User: The target is a sequence from the isomaltosyltransferase CtsY of Sporosarcina globispora, possibly a single domain of it: VEYEAEFGVQSGVSTNTNHAGYTGTGFVDGFETLGDNVAFDVSVKAAGTYTMKVRYSSGAGNGSRAIYVNNTKVTDLALPQTTSWDTWGTATFSVSLSTGLNTVKVSYDGTSSLGINFDNIAIV

The starting binder is an antibody Fv: VH: EVQLVESGGGLVQPGRSLRLSCAASGFTFDDYAIHWVRLAPGKGLEWVSGISSDSGSIGYADSVKGRFTISRDNAKNSLYLQMNSLRAEDTALYYCAKDEHYRKESYAFDVWGQGTTVTVSS VL: QSVVTQPPSASGSLGQSVTISCTGTSSDVGGYQYVSWYQQHPGKAPKLMINYVSKRPSGVPDRFSGSKSGNTASLTVSGLQAEDEADYYCSSWAGSNLVFGGGTKLTVL

Modelled complex:
């Protein structure tokens, strides 16, 4: 199941279309201020460890974003440089999810770096 | 102190050329896109041209395409605007302006110079 | 060529609120979140007041706020002070170029 970034709950960030290759209707950028984020309601039938992936572009260098689940930081997800802003990569992470609804955030916090274009997040 | 200082303006006849320069200091010039924006009497601000931090993306307003060329020299912390075939409507105060976003476009300008005046008059 | 329209003037009394509009099309103001507002006092360079439609750069008072609905962006200045008297410009990305509105002279009565 894919969750398009532009349909997440956006805080301090914006949906734009000025670079090619995004899925859906756009991508999210504008991660500039501490706390800027996109949040998703991710539902699972059973508690357990899940692998999730982020589709992104990072044309200026190796970036990173913090991942929060139910308001607890899980990891600083590395987002290796892509060859251009029109080229998209994927980064994966493991996360413990509770049965039912979980809030997953892709956030710019004090350990995050660079501007990035965020396209979608999915359970692998 | 973050600074942009424009130079090279002057009075010229229509059809002639001028080259504007913008000297940057107080920040890492090659990490930011830089733009030329002009202010004409009675017309307000007009975006003229922009160039990305690595010179990989360049844009021009339709009114100047084919006549103006933007360039940058990151080793010299300098931005340039070559203005050919000048017209009366190019008369304006020309600003150099820095994109606020590190190595990514936001098209919002947080630092501006004081401007250099170009007057095109026959 | 994209055109973004602002009223040429606006006014309000000290302590009141004023809203300045910036109307474009679905190909600029309506199509991108790269919408900014600048304040310019006579003889000075423009100052960035709002970017990304509604984001306030550090050092800009919170009485300045931005919003967008459809193809129209708005700058609201609340609690008007004498120093707010200035020219105000919006800008928007337009796909291949940046466009500015024609400017609004704000008078504080």
């Amino acid at each position: 199941v894919e969750y398009e970034a532009e349909f997440g709950v956006q805080s301090g960030v914006s949906t734009n279309t000025n670079h090619a290759g995004y899925t859906g209707t756009g991508f999210v950028d504008g991660f500039e201020t501490l706390g800027d984020n996109v949040a998703f309601d991710v539902s699972v039938k059973a508690a357990g460890t899940y692998t999730m992936k982020v589709r992104y572009s990072s044309g200026a260098g190796n970036g990173s974003r913090a991942i929060y689940v139910n308001n607890t930081k899980v990891t600083d997800l590395a987002l290796p440089q892509t060859t251009s802003w029109d080229t998209w990569g994927t980064a994966t992470f493991s996360v413990s999810l509770s049965t039912g609804l979980n809030t997953v955030k892709v956030s710019y916090d004090g350990t995050s770096s660079l501007g990035i274009n965020f396209d979608n997040i999915a359970i692998v | 102190e973050v600074q942009l200082v424009e130079s090279g303006g002057g009075l010229v006849q229509p059809g002639r050329s001028l080259r504007l320069s913008c000297a940057a200091s107080g920040f890492t010039f090659d990490d930011y896109a830089i733009h030329w924006v002009r202010l004409a009497p009675g017309k307000g601000l007009e975006w003229v041209s922009g160039i990305s931090s690595d010179s990989g993306s360049i844009g021009y307003a339709d009114s100047v395409k084919g006549r103006f060329t933007i360039s940058r020299d990151n080793a010299k912390n300098s931005l340039y605007l070559q203005m050919n075939s000048l017209r009366a409507e190019d008369t304006a105060l020309y600003y150099c302006a820095k994109d606020e976003h590190y190595r990514k476009e936001s098209y919002a300008f947080d630092v501006w110079g004081q401007g250099t005046t170009v007057t095109v008059s026959s | 060529q994209s055109v973004v329209t602002q009223p040429p003037s606006a006014s309000g009394s000290l302590g009141q609120s004023v809203t300045i509009s910036c109307t474009g099309t679905s190909s600029d103001v309506g199509g991108y979140q790269y919408v900014s507002w600048y304040q310019q006092h006579p003889g000075k360079a423009p100052k960035l007041m709002i970017n990304y439609v509604s984001k306030r750069p550090s050092g800009v008072p919170d009485r300045f706020s931005g919003s967008k609905s459809g193809n129209t962006a708005s700058l609201t200045v609340s609690g008007l002070q004498a120093e707010d008297e200035a020219d105000y410009y919006c800008s928007s990305w337009a796909g291949s170029n940046l466009v500015f509105g024609g400017g609004t002279k704000l008078t504080v009565l």

Where does it sit on the target?

Reply: The modelled site spans strands and loops. It includes a polar stretch from G12 to H19, the acidic D29, E32 and D36, and the nonpolar A60, W85 and L114. The antibody meets it mainly through CDR-H3, CDR-L1 and CDR-L2.

None of these binders has been made or tested; all structures and binding effects are predictions. Antibody residues are marked HC (heavy chain) or LC (light chain), and unmarked residues are the target's. Numbering is sequential along each chain.

User: What does LC W93F do in the first trial?

Reply: Predicted affinity decreases sharply. LC W93, in CDR-L3, only grazes target N18, yet with phenylalanine there the antibody has no reliable placement on the target. So faint a contact does not explain so large a loss. The starting design remains the current lead.

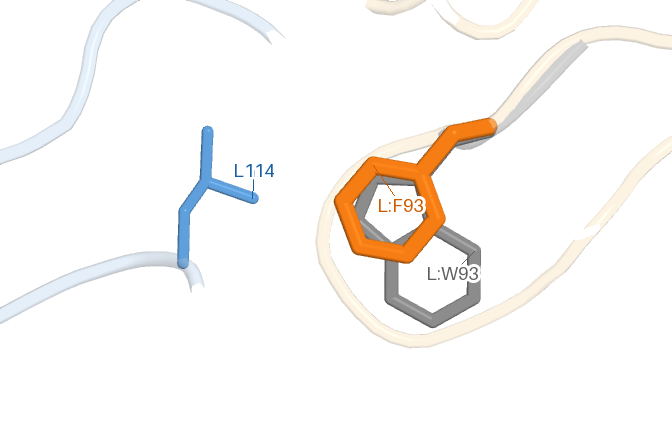
LC W93F and target L114, with the old binder laid onto the new pose, the old side chain in gray, the new in orange and the target in blue. In every panel, a dashed line is a polar contact in that particular model; the text counts only contacts that most of the models share.

User: What about LC W93S?

Reply: This also brings a large decrease in predicted affinity. Serine removes the rings that brush N18, and the binding mode becomes uncertain. Bulk may matter here, perhaps to support the loop.

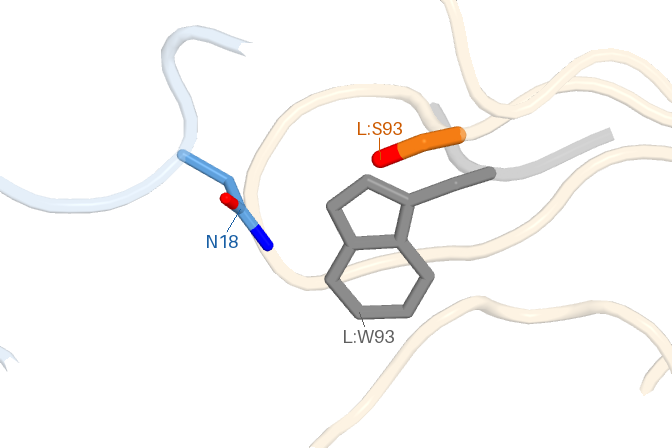
LC W93S, shown with target N18.

User: And LC W93Y?

Reply: Predicted affinity increases slightly, making this the current lead. Tyrosine rests against N18, which tryptophan hardly reaches. Since phenylalanine and serine both fare badly, the position may need an aromatic ring together with a polar group, a combination tyrosine and tryptophan share.

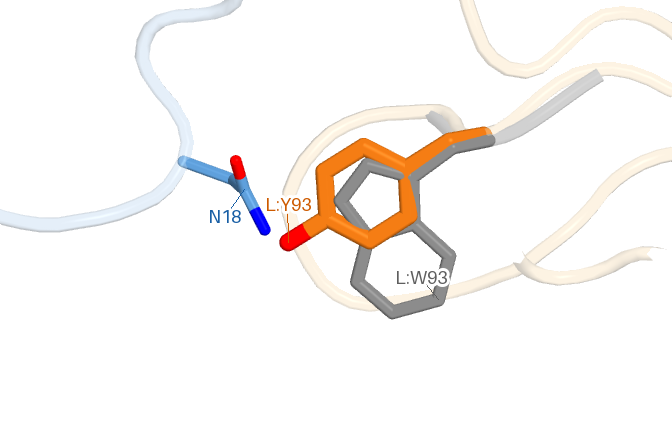
LC W93Y, shown with target N18.

User: With LC Y93 in place, how does HC K104R fare?

Reply: There is a steep decrease in predicted affinity. HC K104, in CDR-H3, forms a salt bridge with D29, hydrogen-bonds to N117 and lies against W85, G115 and I116. Arginine keeps the charge but yields no dependable complex. Its broad, flat guanidinium group probably fits poorly in a space that suits lysine's compact tip.

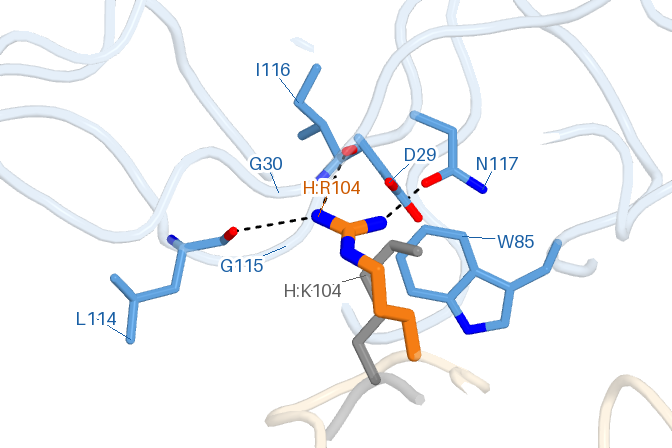
HC K104R among target D29, G30, W85 and L114 through N117.

User: What happens with LC Y93V?

Reply: Predicted affinity decreases greatly. Valine replaces the ring that lies against N18, and the antibody's position is no longer well defined. A short, branched, nonpolar side chain seemingly lacks the reach and polarity favored here.

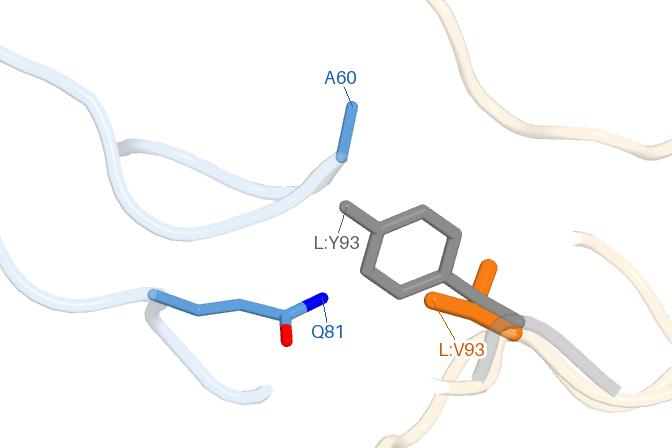
LC Y93V with target A60 and Q81, the old binder overlaid on the new pose.

User: How does LC Y34H compare with the current lead?

Reply: Its predicted affinity decreases by a wide margin. LC Y34, in CDR-L1, presses against N16, N18 and D29 and hydrogen-bonds to the latter two. With histidine, no convincing arrangement emerges. The shorter side chain probably cannot place a polar atom where the tyrosine hydroxyl sits.

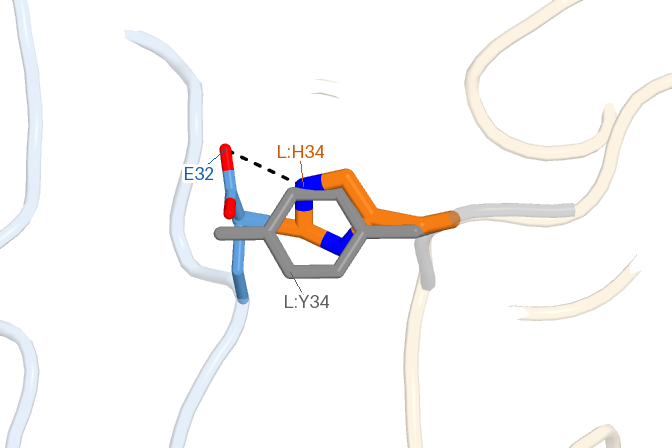
LC Y34H with target E32, the old binder overlaid on the new pose.

User: And LC Y32F, in the same loop?

Reply: Predicted affinity decreases heavily. LC Y32 leans on N18, and removing just its hydroxyl leaves the complex uncertain. That hydroxyl has no modelled hydrogen bond to the target, so the contacts do not account for the result.

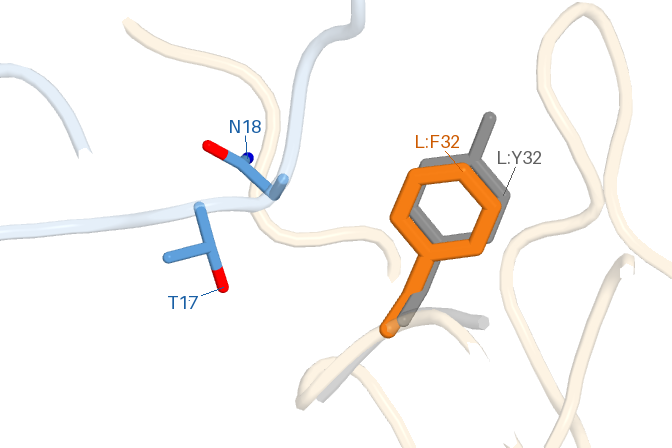
LC Y32F with target T17 and N18, the old binder overlaid on the new pose.

User: What does the trial of HC S53W show?

Reply: Predicted affinity increases. HC S53, in CDR-H2, has no lasting contact with the target, whereas tryptophan reaches W85. Burying one aromatic surface against another plausibly supplies the gain.

Other contacts shift too. HC Y102 now touches A60, the HC R103 backbone hydrogen-bonds to W85, and LC Y34 adds a hydrogen bond to N16. Meanwhile, HC H101 loses its contact with E32, and HC E105 its hydrogen bonds to N18 and H19. The current lead now carries HC S53W and LC W93Y.

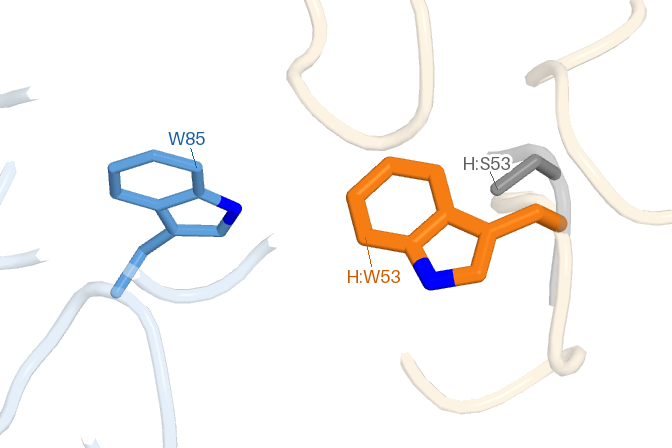
HC S53W, shown with target W85.

User: What is the effect of HC Y102H?

Reply: A large decrease in predicted affinity follows. HC Y102, in CDR-H3, covers A60 and L114, and the histidine variant cannot be placed with confidence. A smaller, more polar ring is likely a poor partner for these nonpolar side chains.

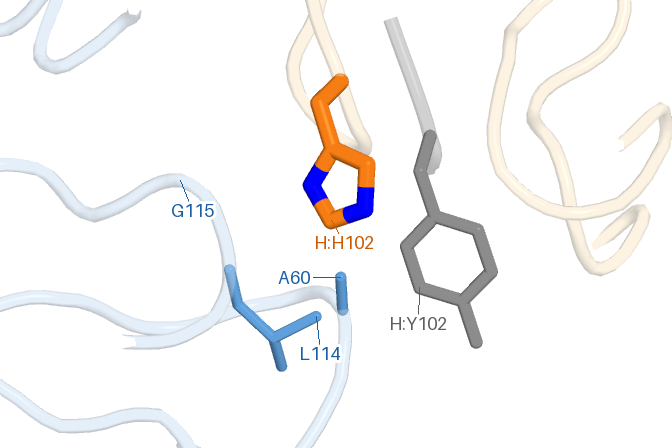
HC Y102H with target A60, L114 and G115.

User: How about HC E105M?

Reply: Predicted affinity decreases sharply, and no reliable binding mode remains. HC E105 has no stable target contact in the current lead, so the contacts leave this unexplained. The glutamate might help shape CDR-H3, but that is conjecture.

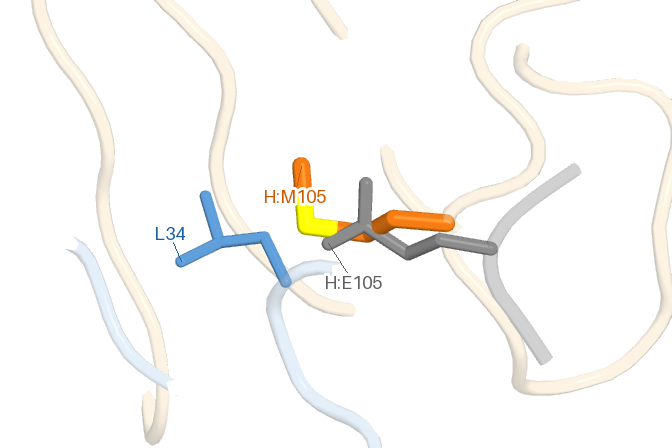
HC E105M with target L34, the old binder overlaid on the new pose.

User: What does LC Y93V do now that HC W53 is present?

Reply: Once more, predicted affinity decreases greatly. The tyrosine contact with N18 is gone and the placement is doubtful. The added heavy-chain contact apparently cannot compensate for this substitution.

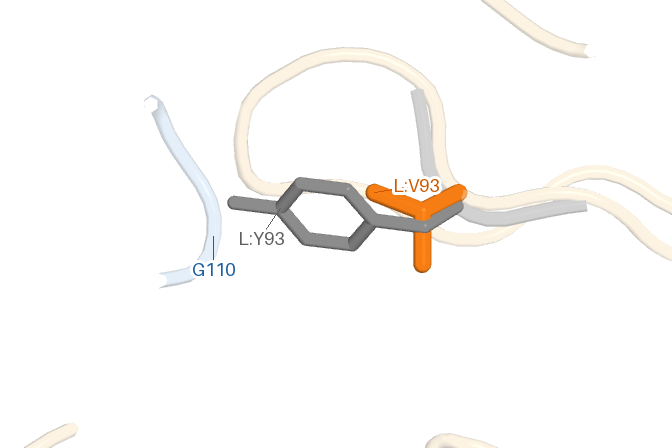
LC Y93V with target G110, the old binder overlaid on the new pose.

User: And LC K55M?

Reply: The substitution causes a steep decrease in predicted affinity. LC K55, in CDR-L2, hydrogen-bonds to the backbones of G12 and G30, touches E32 and forms a salt bridge with D36. Methionine is similar in length but can make neither those hydrogen bonds nor the salt bridge, which probably explains why no trustworthy complex emerges.

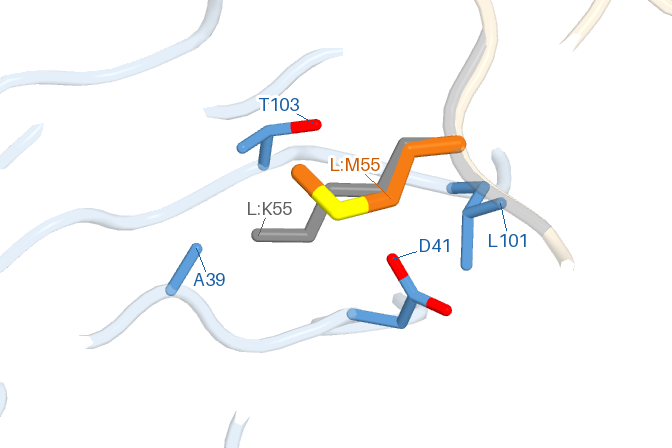
LC K55M with target A39, D41, L101 and T103, the old binder overlaid on the new pose.

User: What comes of HC E100K?

Reply: It increases predicted affinity. HC E100, in CDR-H3, holds a negative charge close to target E32, and lysine replaces that likely repulsion with a salt bridge. HC E105 also regains its hydrogen bonds to N18 and H19 and settles against H19, which may contribute. The substitution joins HC S53W and LC W93Y in the current lead.

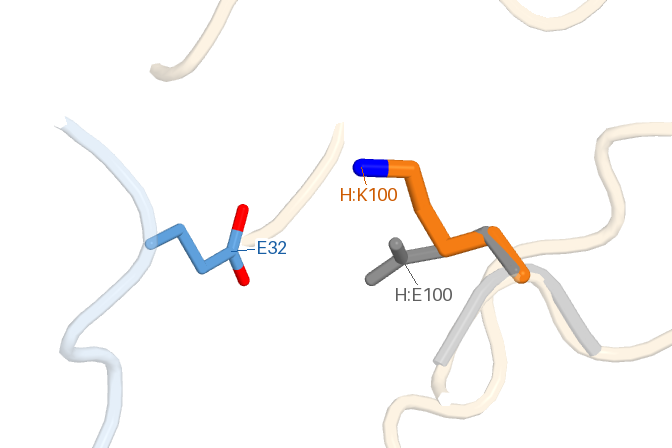
HC E100K, shown with target E32.

User: How does LC Y52Q fare?

Reply: Predicted affinity decreases by a large amount. LC Y52, in CDR-L2, lies across V13, S14, D29 and G30, hydrogen-bonding to the backbones of S14 and D29 and to the D29 side chain. Glutamine hydrogen-bonds to S14, E32 and the G30 backbone, but keeps close packing only with G30.

Elsewhere, HC W53 moves from W85 to A60, HC Y102 leaves A60, and HC R103 loses its backbone bond to W85. HC K100 gains packing against E32, and HC H101 bonds to the F31 backbone. These new contacts apparently cannot replace the ring's broad fit and the interactions lost at W85.

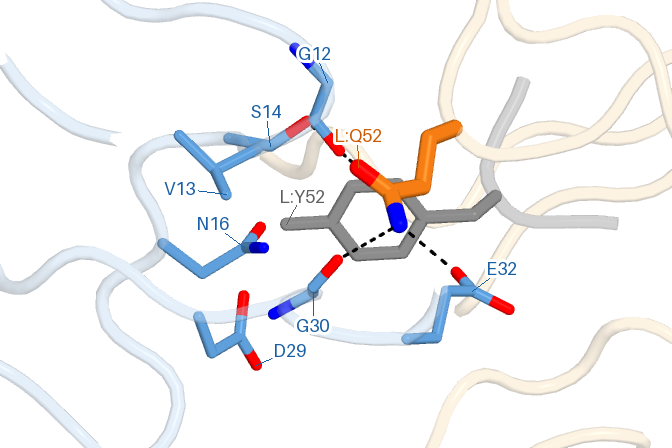
LC Y52Q among target G12, V13, S14, N16, D29, G30 and E32.

User: Which design ranks highest overall?

Reply: The one combining HC S53W/E100K with LC W93Y, whose predicted affinity is far above that of the start: VH: EVQLVESGGGLVQPGRSLRLSCAASGFTFDDYAIHWVRLAPGKGLEWVSGISWDSGSIGYADSVKGRFTISRDNAKNSLYLQMNSLRAEDTALYYCAKDKHYRKESYAFDVWGQGTTVTVSS VL: QSVVTQPPSASGSLGQSVTISCTGTSSDVGGYQYVSWYQQHPGKAPKLMINYVSKRPSGVPDRFSGSKSGNTASLTVSGLQAEDEADYYCSSYAGSNLVFGGGTKLTVL

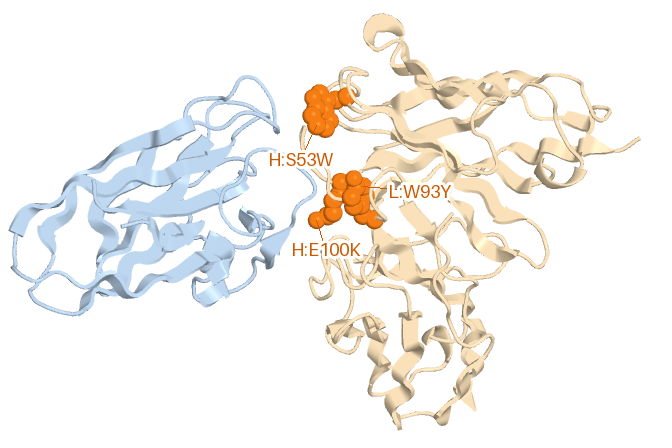
The whole final complex, with the target pale blue, the binder pale orange, and the side chains of HC S53W/E100K and LC W93Y as orange spheres.

User: What does this target want from a binder?

Reply: The predictions favor lysines facing its acidic residues: HC K104 at D29, HC K100 at E32 and LC K55 at D36. They also favor large aromatics on its nonpolar surface, with HC W53 against W85 and HC Y102 over A60 and L114. Along the polar stretch they prefer tyrosines, with LC Y34 and LC Y52 combining packing and hydrogen bonds, and LC Y32 and LC Y93 resting on N18.

They argue against a negative charge at HC 100, arginine at HC 104, and methionine in place of LC K55 or HC E105. They also disfavor trading the interface tyrosines for smaller side chains, even ones as similar as phenylalanine or histidine.